Antibody substitutions against a peptide methionine sulfoxide reductase

The surface this antibody Fv covers is a stretch of β-strands and their adjoining loops on peptide methionine sulfoxide reductase from Actinomycetes. It presents aromatic and aliphatic side chains, scattered charges and exposed backbone.

Target sequence: MPDEVDSAELAELLARVPDGWSRQSIDGSPWGVSRVEHVGGRSTTVTADELGGPGYLSANVWHTNEGLLLRPCEVPAEEVLRVLRALPPAGLTAADVRPE

Starting design: VH: QVQLVQSGAEVKKPGASVKVSCKAFGYTFTDSDIHWVRQAPGQGLEWVGWIEPGLDITNYAQKFQGRVTMTRDTSISTAYMELSRLRSDDTAVYYCARLSNAYFGLGIWGQGTMVTVSS VL: DIQMTQSPSSVSASVGDRVTIACRASESVLIFLNWYQQRPGKAPQLLIYAARRLQSGVPSRFSGSGSGTDFTLTINSLQPEDFATYYCQQLYSDASTFGGGTKLEIK

Numbering runs sequentially along each chain; antibody residues are marked VH or VL, and all others belong to the target. At the start, CDR-H2 covers Trp62, CDR-H3 reaches Ser58 and Glu74, and the VL loops span Val36, His38, Asp49 and Tyr56. All structures and binding effects here are predicted, and none has been measured.

1. The first mutant combines VH Ala102 to Ile, VL Arg52 to Ser and VL Arg53 to Lys. The alanine rests on Glu74 and bonds to Ser58 through its backbone, while both arginines pair with Asp49 and hydrogen-bond to nearby target backbone. The modelled interaction gets far weaker, and no reliable pose emerges. Crowding in CDR-H3 or loss of the arginine network could be responsible.

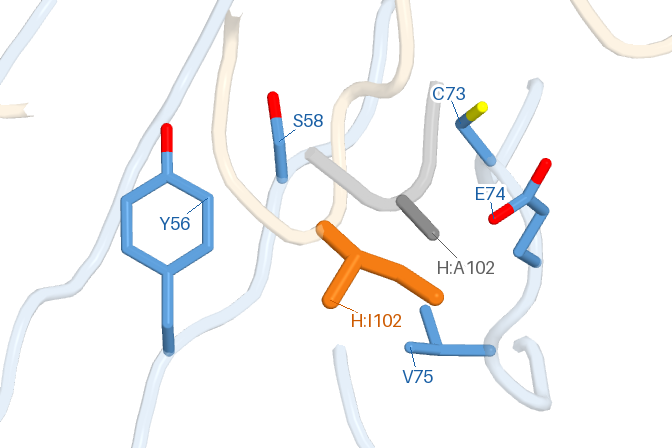
VH Ala102 to Ile, with the old side chain gray, the new one orange, and target residues including Ser58 and Glu74 blue. Dashes in these pictures mark polar contacts in a single prediction; the text counts only contacts that most of the models share.

2. Next come VH Glu52 to Asp, VL Phe32 to Asn and VL Asp94 to Glu. The glutamate touches Trp62 and pairs with Arg71, the phenylalanine covers Val36, Thr45 and Thr47, and the aspartate meets His38 and the Val39 backbone. The result is a much weaker modelled interaction. The antibody cannot be placed with confidence, perhaps because asparagine cannot replace the ring's packing, though all three changes are suspects.

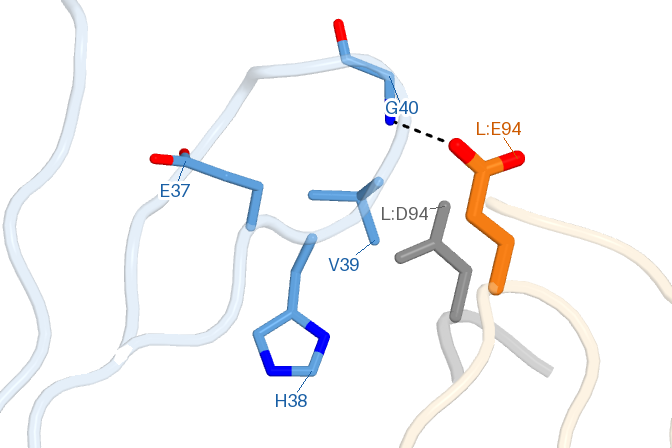
VL Asp94 to Glu beside target His38 and Val39.

3. This mutant carries VH Ser32 to Lys, VH Phe104 to Tyr and VL Tyr92 to Gln. The serine grazes Cys73, the phenylalanine lies on Thr45, and VL Tyr92 covers Val36 while its backbone bonds to His38. The modelled interaction weakens. Glutamine keeps that bond, but these positions lose their packing on Val36 and Thr45, and CDR-H3 loses hydrogen bonds, suggesting a shifted loop. The starting design remains the current lead.

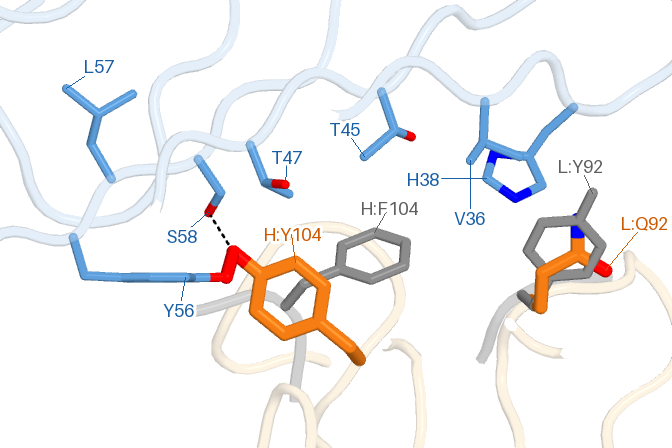
VH Phe104 to Tyr and VL Tyr92 to Gln, with target Val36, His38, Thr45 and Tyr56.

4. VH Gly54 to Tyr, VH Asn101 to Ser and VH Phe104 to Tyr arrive together. The glycine scarcely reaches Arg71, the asparagine meets Ser58, Cys73 and the Arg71 backbone, and the phenylalanine contacts Thr45. The modelled interaction gets stronger, making this the current lead. VH Tyr54 now lies against Leu69 and Arg71, VH Ser101 keeps the backbone bond to Ser58, and VH Tyr104 stays on Thr45. The added ring at VH 54 plausibly helps, although this mutant does not isolate it.

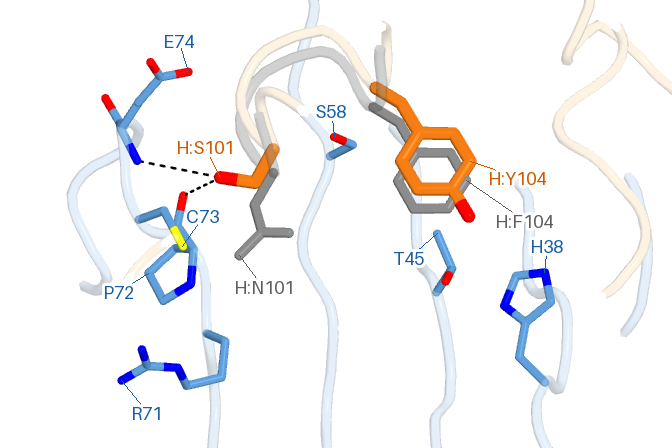
VH Asn101 to Ser and VH Phe104 to Tyr, with target Thr45, Ser58 and Cys73.

5. The substitutions are VH Leu99 to Phe, VL Val29 to Ile and VL Ile31 to Gly. Only VL Ile31 reaches the target, brushing Thr47 and Asp49. The modelled interaction strengthens, and all three join the current lead. None makes steady contact, but VH Leu55 gains packing on Leu69 and VH Ser101 a backbone-to-backbone bond with Ser58. The benefit is probably indirect, through loop shape.

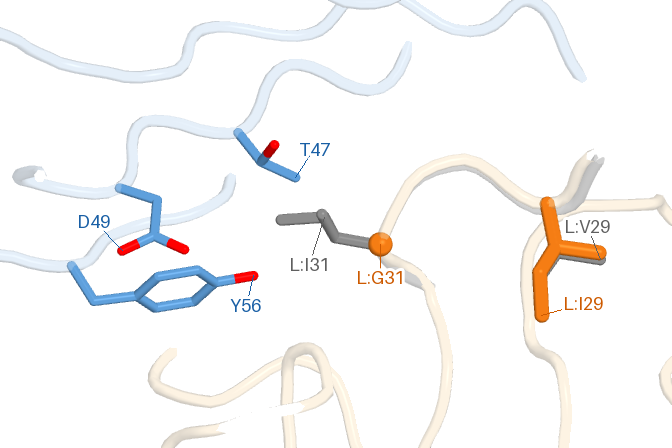
VL Ile31 to Gly and VL Val29 to Ile, with target Thr47, Asp49 and Tyr56.

6. VH Tyr54 to Gly, VH Ser101 to Asn and VH Tyr104 to Phe restore the starting residues. In the current lead, the first covers Leu69 and Arg71, the second bonds to Ser58, and the third contacts Thr45, Tyr56 and Ser58. Reverting them weakens the modelled interaction. Asparagine adds contacts, so the cost more likely lies in packing lost at the other two positions.

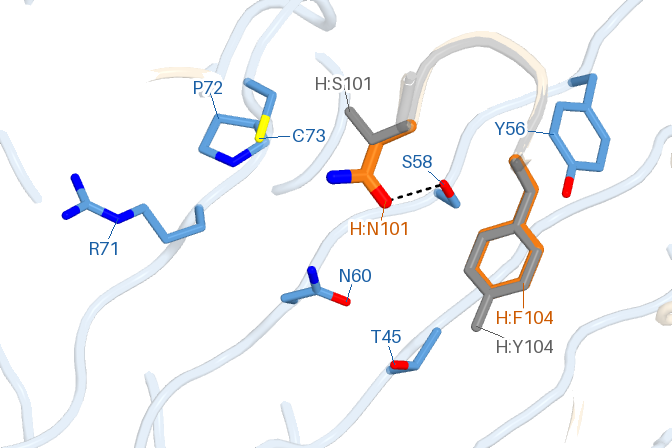
VH Ser101 to Asn and VH Tyr104 to Phe, with target Thr45, Tyr56, Ser58 and Cys73.

7. VH Tyr104 to Leu alone replaces the ring lying against Thr45, Tyr56 and Ser58. A weaker modelled interaction follows. Leucine keeps Thr45 and Ser58 but loses Tyr56, and VH Ser101 loses its backbone pairing with Ser58. Hydrophobic bulk alone seems insufficient among these hydroxyl-bearing residues.

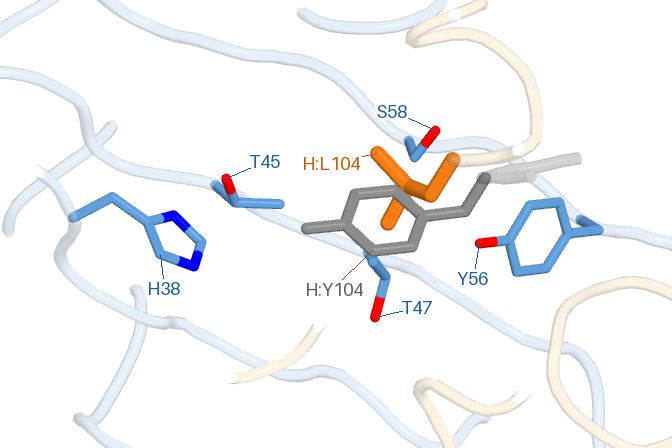
VH Tyr104 to Leu among target Thr45, Tyr56 and Ser58.

8. VH Tyr54 to Gly now comes by itself, at the position covering Leu69 and Arg71. The modelled interaction gets weaker. Glycine only grazes Arg71, and the backbone bond from VH Thr30 to that arginine disappears. This isolates a contribution from the tyrosine, which may both bury surface and steady Arg71.

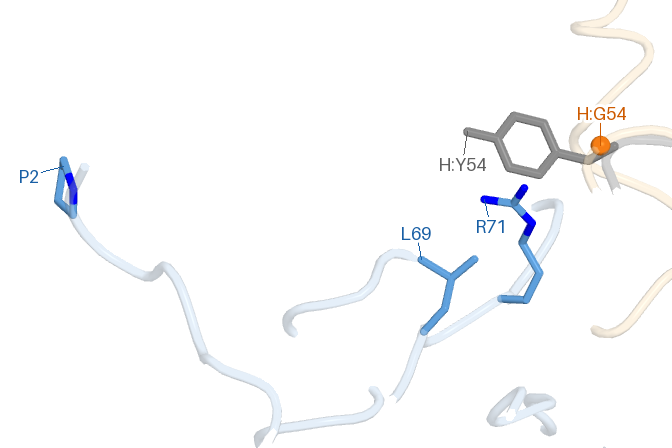
VH Tyr54 to Gly beside target Leu69 and Arg71.

9. VL Leu91 to Trp enlarges a residue that just brushes His38. The modelled interaction comes out weaker. Tryptophan makes only glancing contacts with His38, Thr45, Thr47 and Tyr56, while VH Tyr104 gains a hydrogen bond to Thr45. These contacts do not explain the decline.

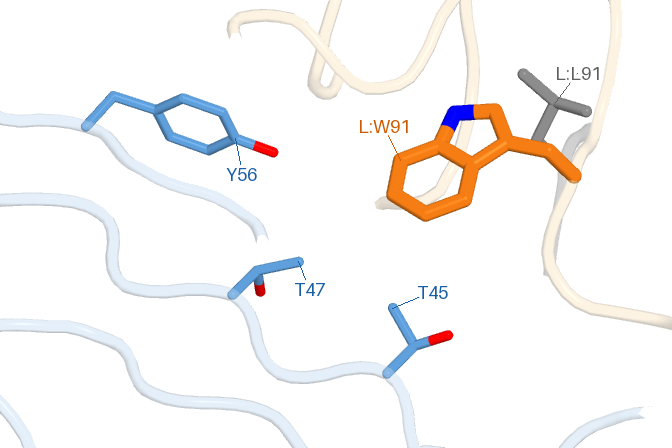
VL Leu91 to Trp, with target Thr45, Thr47 and Tyr56.

10. VH Tyr104 to Ser puts a small polar residue where the ring meets Thr45, Tyr56 and Ser58. The modelled interaction is essentially unchanged, and the current lead keeps tyrosine. Serine touches Tyr56 and hydrogen-bonds to it and to Ser58, apparently making up for the lost packing.

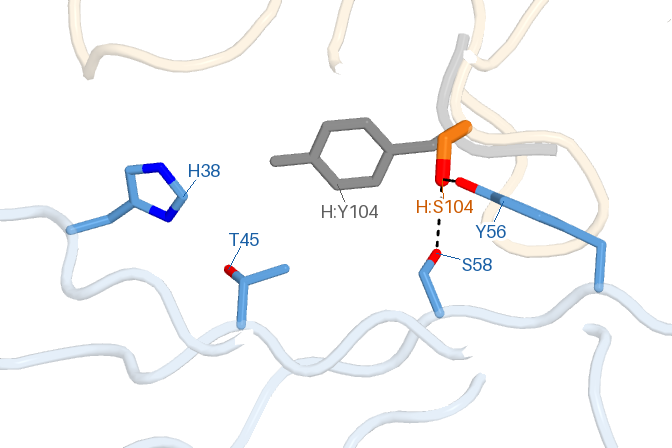
VH Tyr104 to Ser among target Thr45, Tyr56 and Ser58.

11. This mutant joins VH Arg98 to Asn, VH Ser101 to Asp and VL Phe32 to Tyr. The arginine forms a salt bridge with Glu74, the serine bonds to Ser58, and the phenylalanine covers Ser34, Val36 and Thr47. The modelled interaction weakens sharply, leaving no dependable pose. Removing a positive charge and adding a negative one near Glu74 is a plausible cause, though not an isolated one.

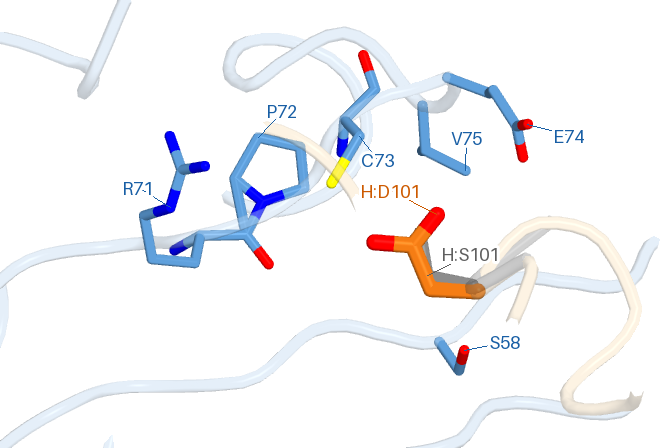
VH Ser101 to Asp, overlaid on the earlier design's pose, with target Ser58, Cys73 and Glu74.

12. VH Leu55 to Asp changes a side chain nestled against Trp62 and Leu69. The modelled interaction becomes far weaker, with no trustworthy placement of the antibody. A carboxylate here would probably have to shed its water against a nonpolar patch that offers little in return.

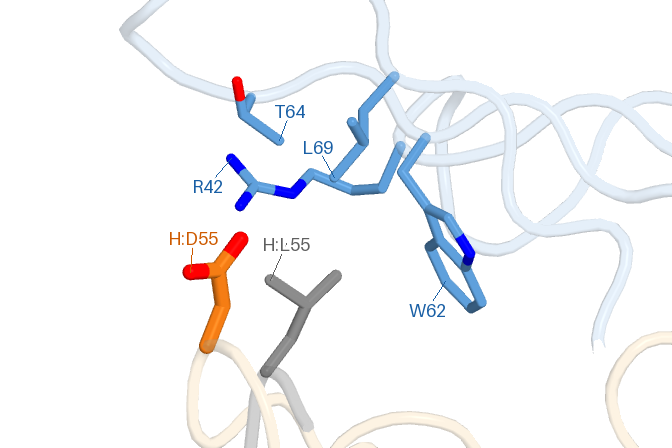
VH Leu55 to Asp, with target Trp62, Thr64 and Leu69.

13. VL Tyr92 to Trp alters the residue that covers Val36 and bonds through its backbone to His38. This weakens the modelled interaction. Both local contacts survive, but VH Glu52 loses its salt bridge to Arg71 and VL Leu30 leaves Gly20. The larger ring may nudge the whole Fv.

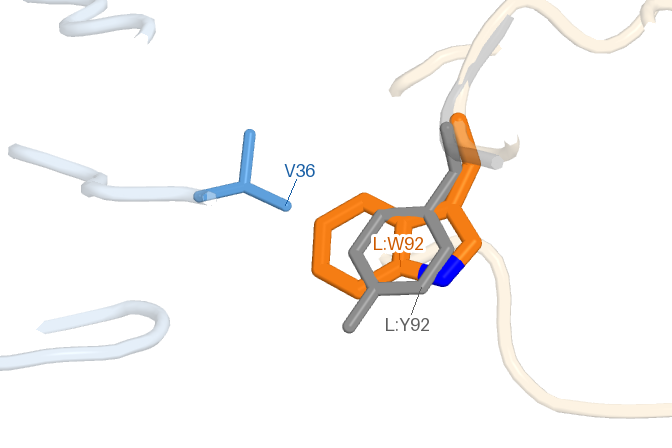
VL Tyr92 to Trp beside target Val36.

14. VH Ser32 to Gly removes a side chain in light contact with Cys73 and Glu74. The modelled interaction grows stronger, and this mutant becomes the current lead. Glycine only brushes Cys73, but VH Arg98 now packs against Glu74 and VH Ser101 bonds to the Cys73 backbone. The extra room may let CDR-H3 settle closer, outweighing the lost contacts of VH Asp31 with Cys73 and VH Glu52 with Arg71.

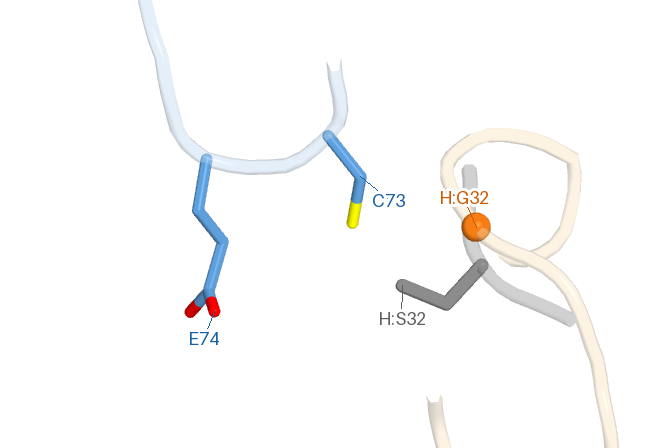
VH Ser32 to Gly beside target Cys73 and Glu74.

15. Here VH Ser101 to Ile accompanies VL Arg52 to Ser and VL Asp94 to Glu. VH Ser101 bonds to Ser58 and Cys73, the arginine to Asp49 and the Glu50 backbone, and the aspartate to the Val39 backbone. The modelled interaction is much weaker. Isoleucine finds other contacts but loses the backbone pairing with Ser58 and Cys73, and VL Ser52 has no steady partner. Glutamate preserves the aspartate's contacts, so the first two substitutions are the likelier causes.

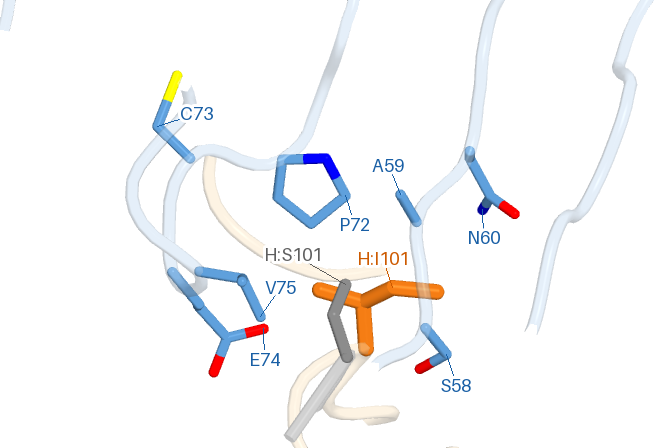
VH Ser101 to Ile, with target Ser58, Pro72, Cys73 and Glu74.

16. VH Tyr104 to Asn swaps the ring on Thr45, Tyr56 and Ser58 for an amide. The modelled interaction loses strength. Asparagine retains only the Tyr56 packing, and VH Ser101 loses a bond to Cys73 while gaining one to Pro72. The amide seems to supply neither tyrosine's coverage nor the hydrogen bonds serine makes here.

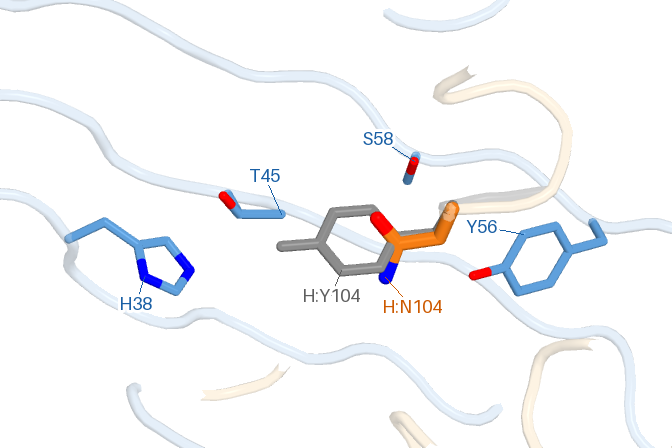
VH Tyr104 to Asn among target Thr45, Tyr56 and Ser58.

17. VH Ile57 to Val shortens a side chain resting on Trp62. The modelled interaction holds about level, and isoleucine stays. Valine still reaches Trp62 and also touches Arg42, so the extra carbon appears dispensable.

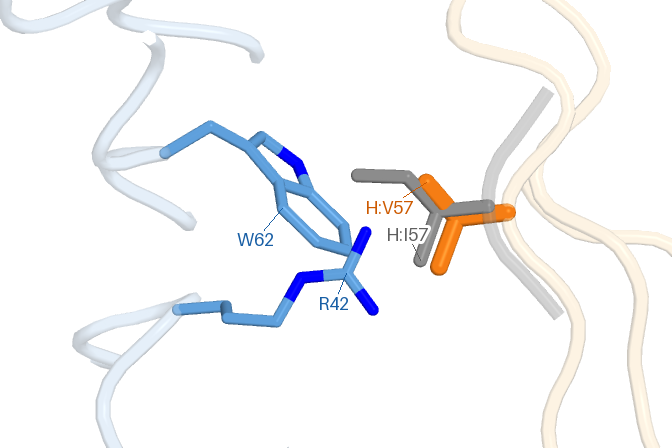
VH Ile57 to Val beside target Arg42 and Trp62.

The best design overall is mutant 14, with a confidently predicted interface and a modelled interaction far stronger than the starting design's. It carries VH Ser32 to Gly, Gly54 to Tyr, Leu99 to Phe, Asn101 to Ser and Phe104 to Tyr, together with VL Val29 to Ile and Ile31 to Gly.

Final design: VH: QVQLVQSGAEVKKPGASVKVSCKAFGYTFTDGDIHWVRQAPGQGLEWVGWIEPYLDITNYAQKFQGRVTMTRDTSISTAYMELSRLRSDDTAVYYCARFSSAYYGLGIWGQGTMVTVSS VL: DIQMTQSPSSVSASVGDRVTIACRASESILGFLNWYQQRPGKAPQLLIYAARRLQSGVPSRFSGSGSGTDFTLTINSLQPEDFATYYCQQLYSDASTFGGGTKLEIK

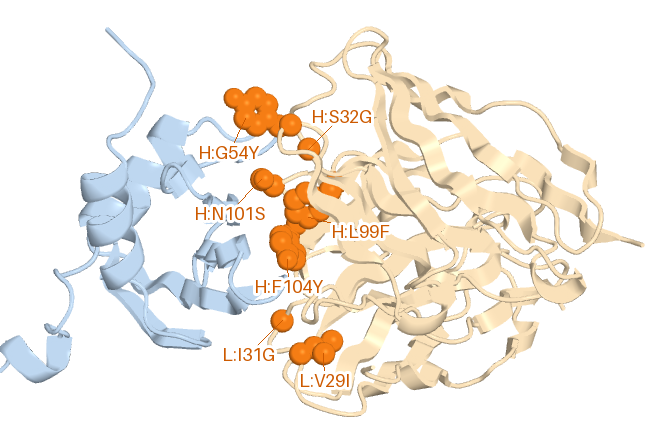
The final complex, with the target pale blue, the antibody pale orange and side chains that differ from the start as orange spheres.

For this target, the predictions favor nonpolar cover over Trp62 and Leu69: leucine at VH 55, tyrosine at VH 54, and isoleucine or valine at VH 57. Near Ser58 and Cys73 they favor small residues that permit backbone hydrogen bonds, namely glycine at VH 32 and, less certainly, serine at VH 101. At VH 104, the hydroxyl-bearing tyrosine and serine both fare better than leucine or asparagine.

They also favor keeping VH Arg98 against Glu74, VL Arg52 and VL Arg53 against Asp49, and VL Phe32 over Val36, although that evidence comes only from combined substitutions. The things to avoid are a negative charge on the Trp62 patch, tryptophan at VL 91 or 92, and probably branched bulk at VH 101 or 102.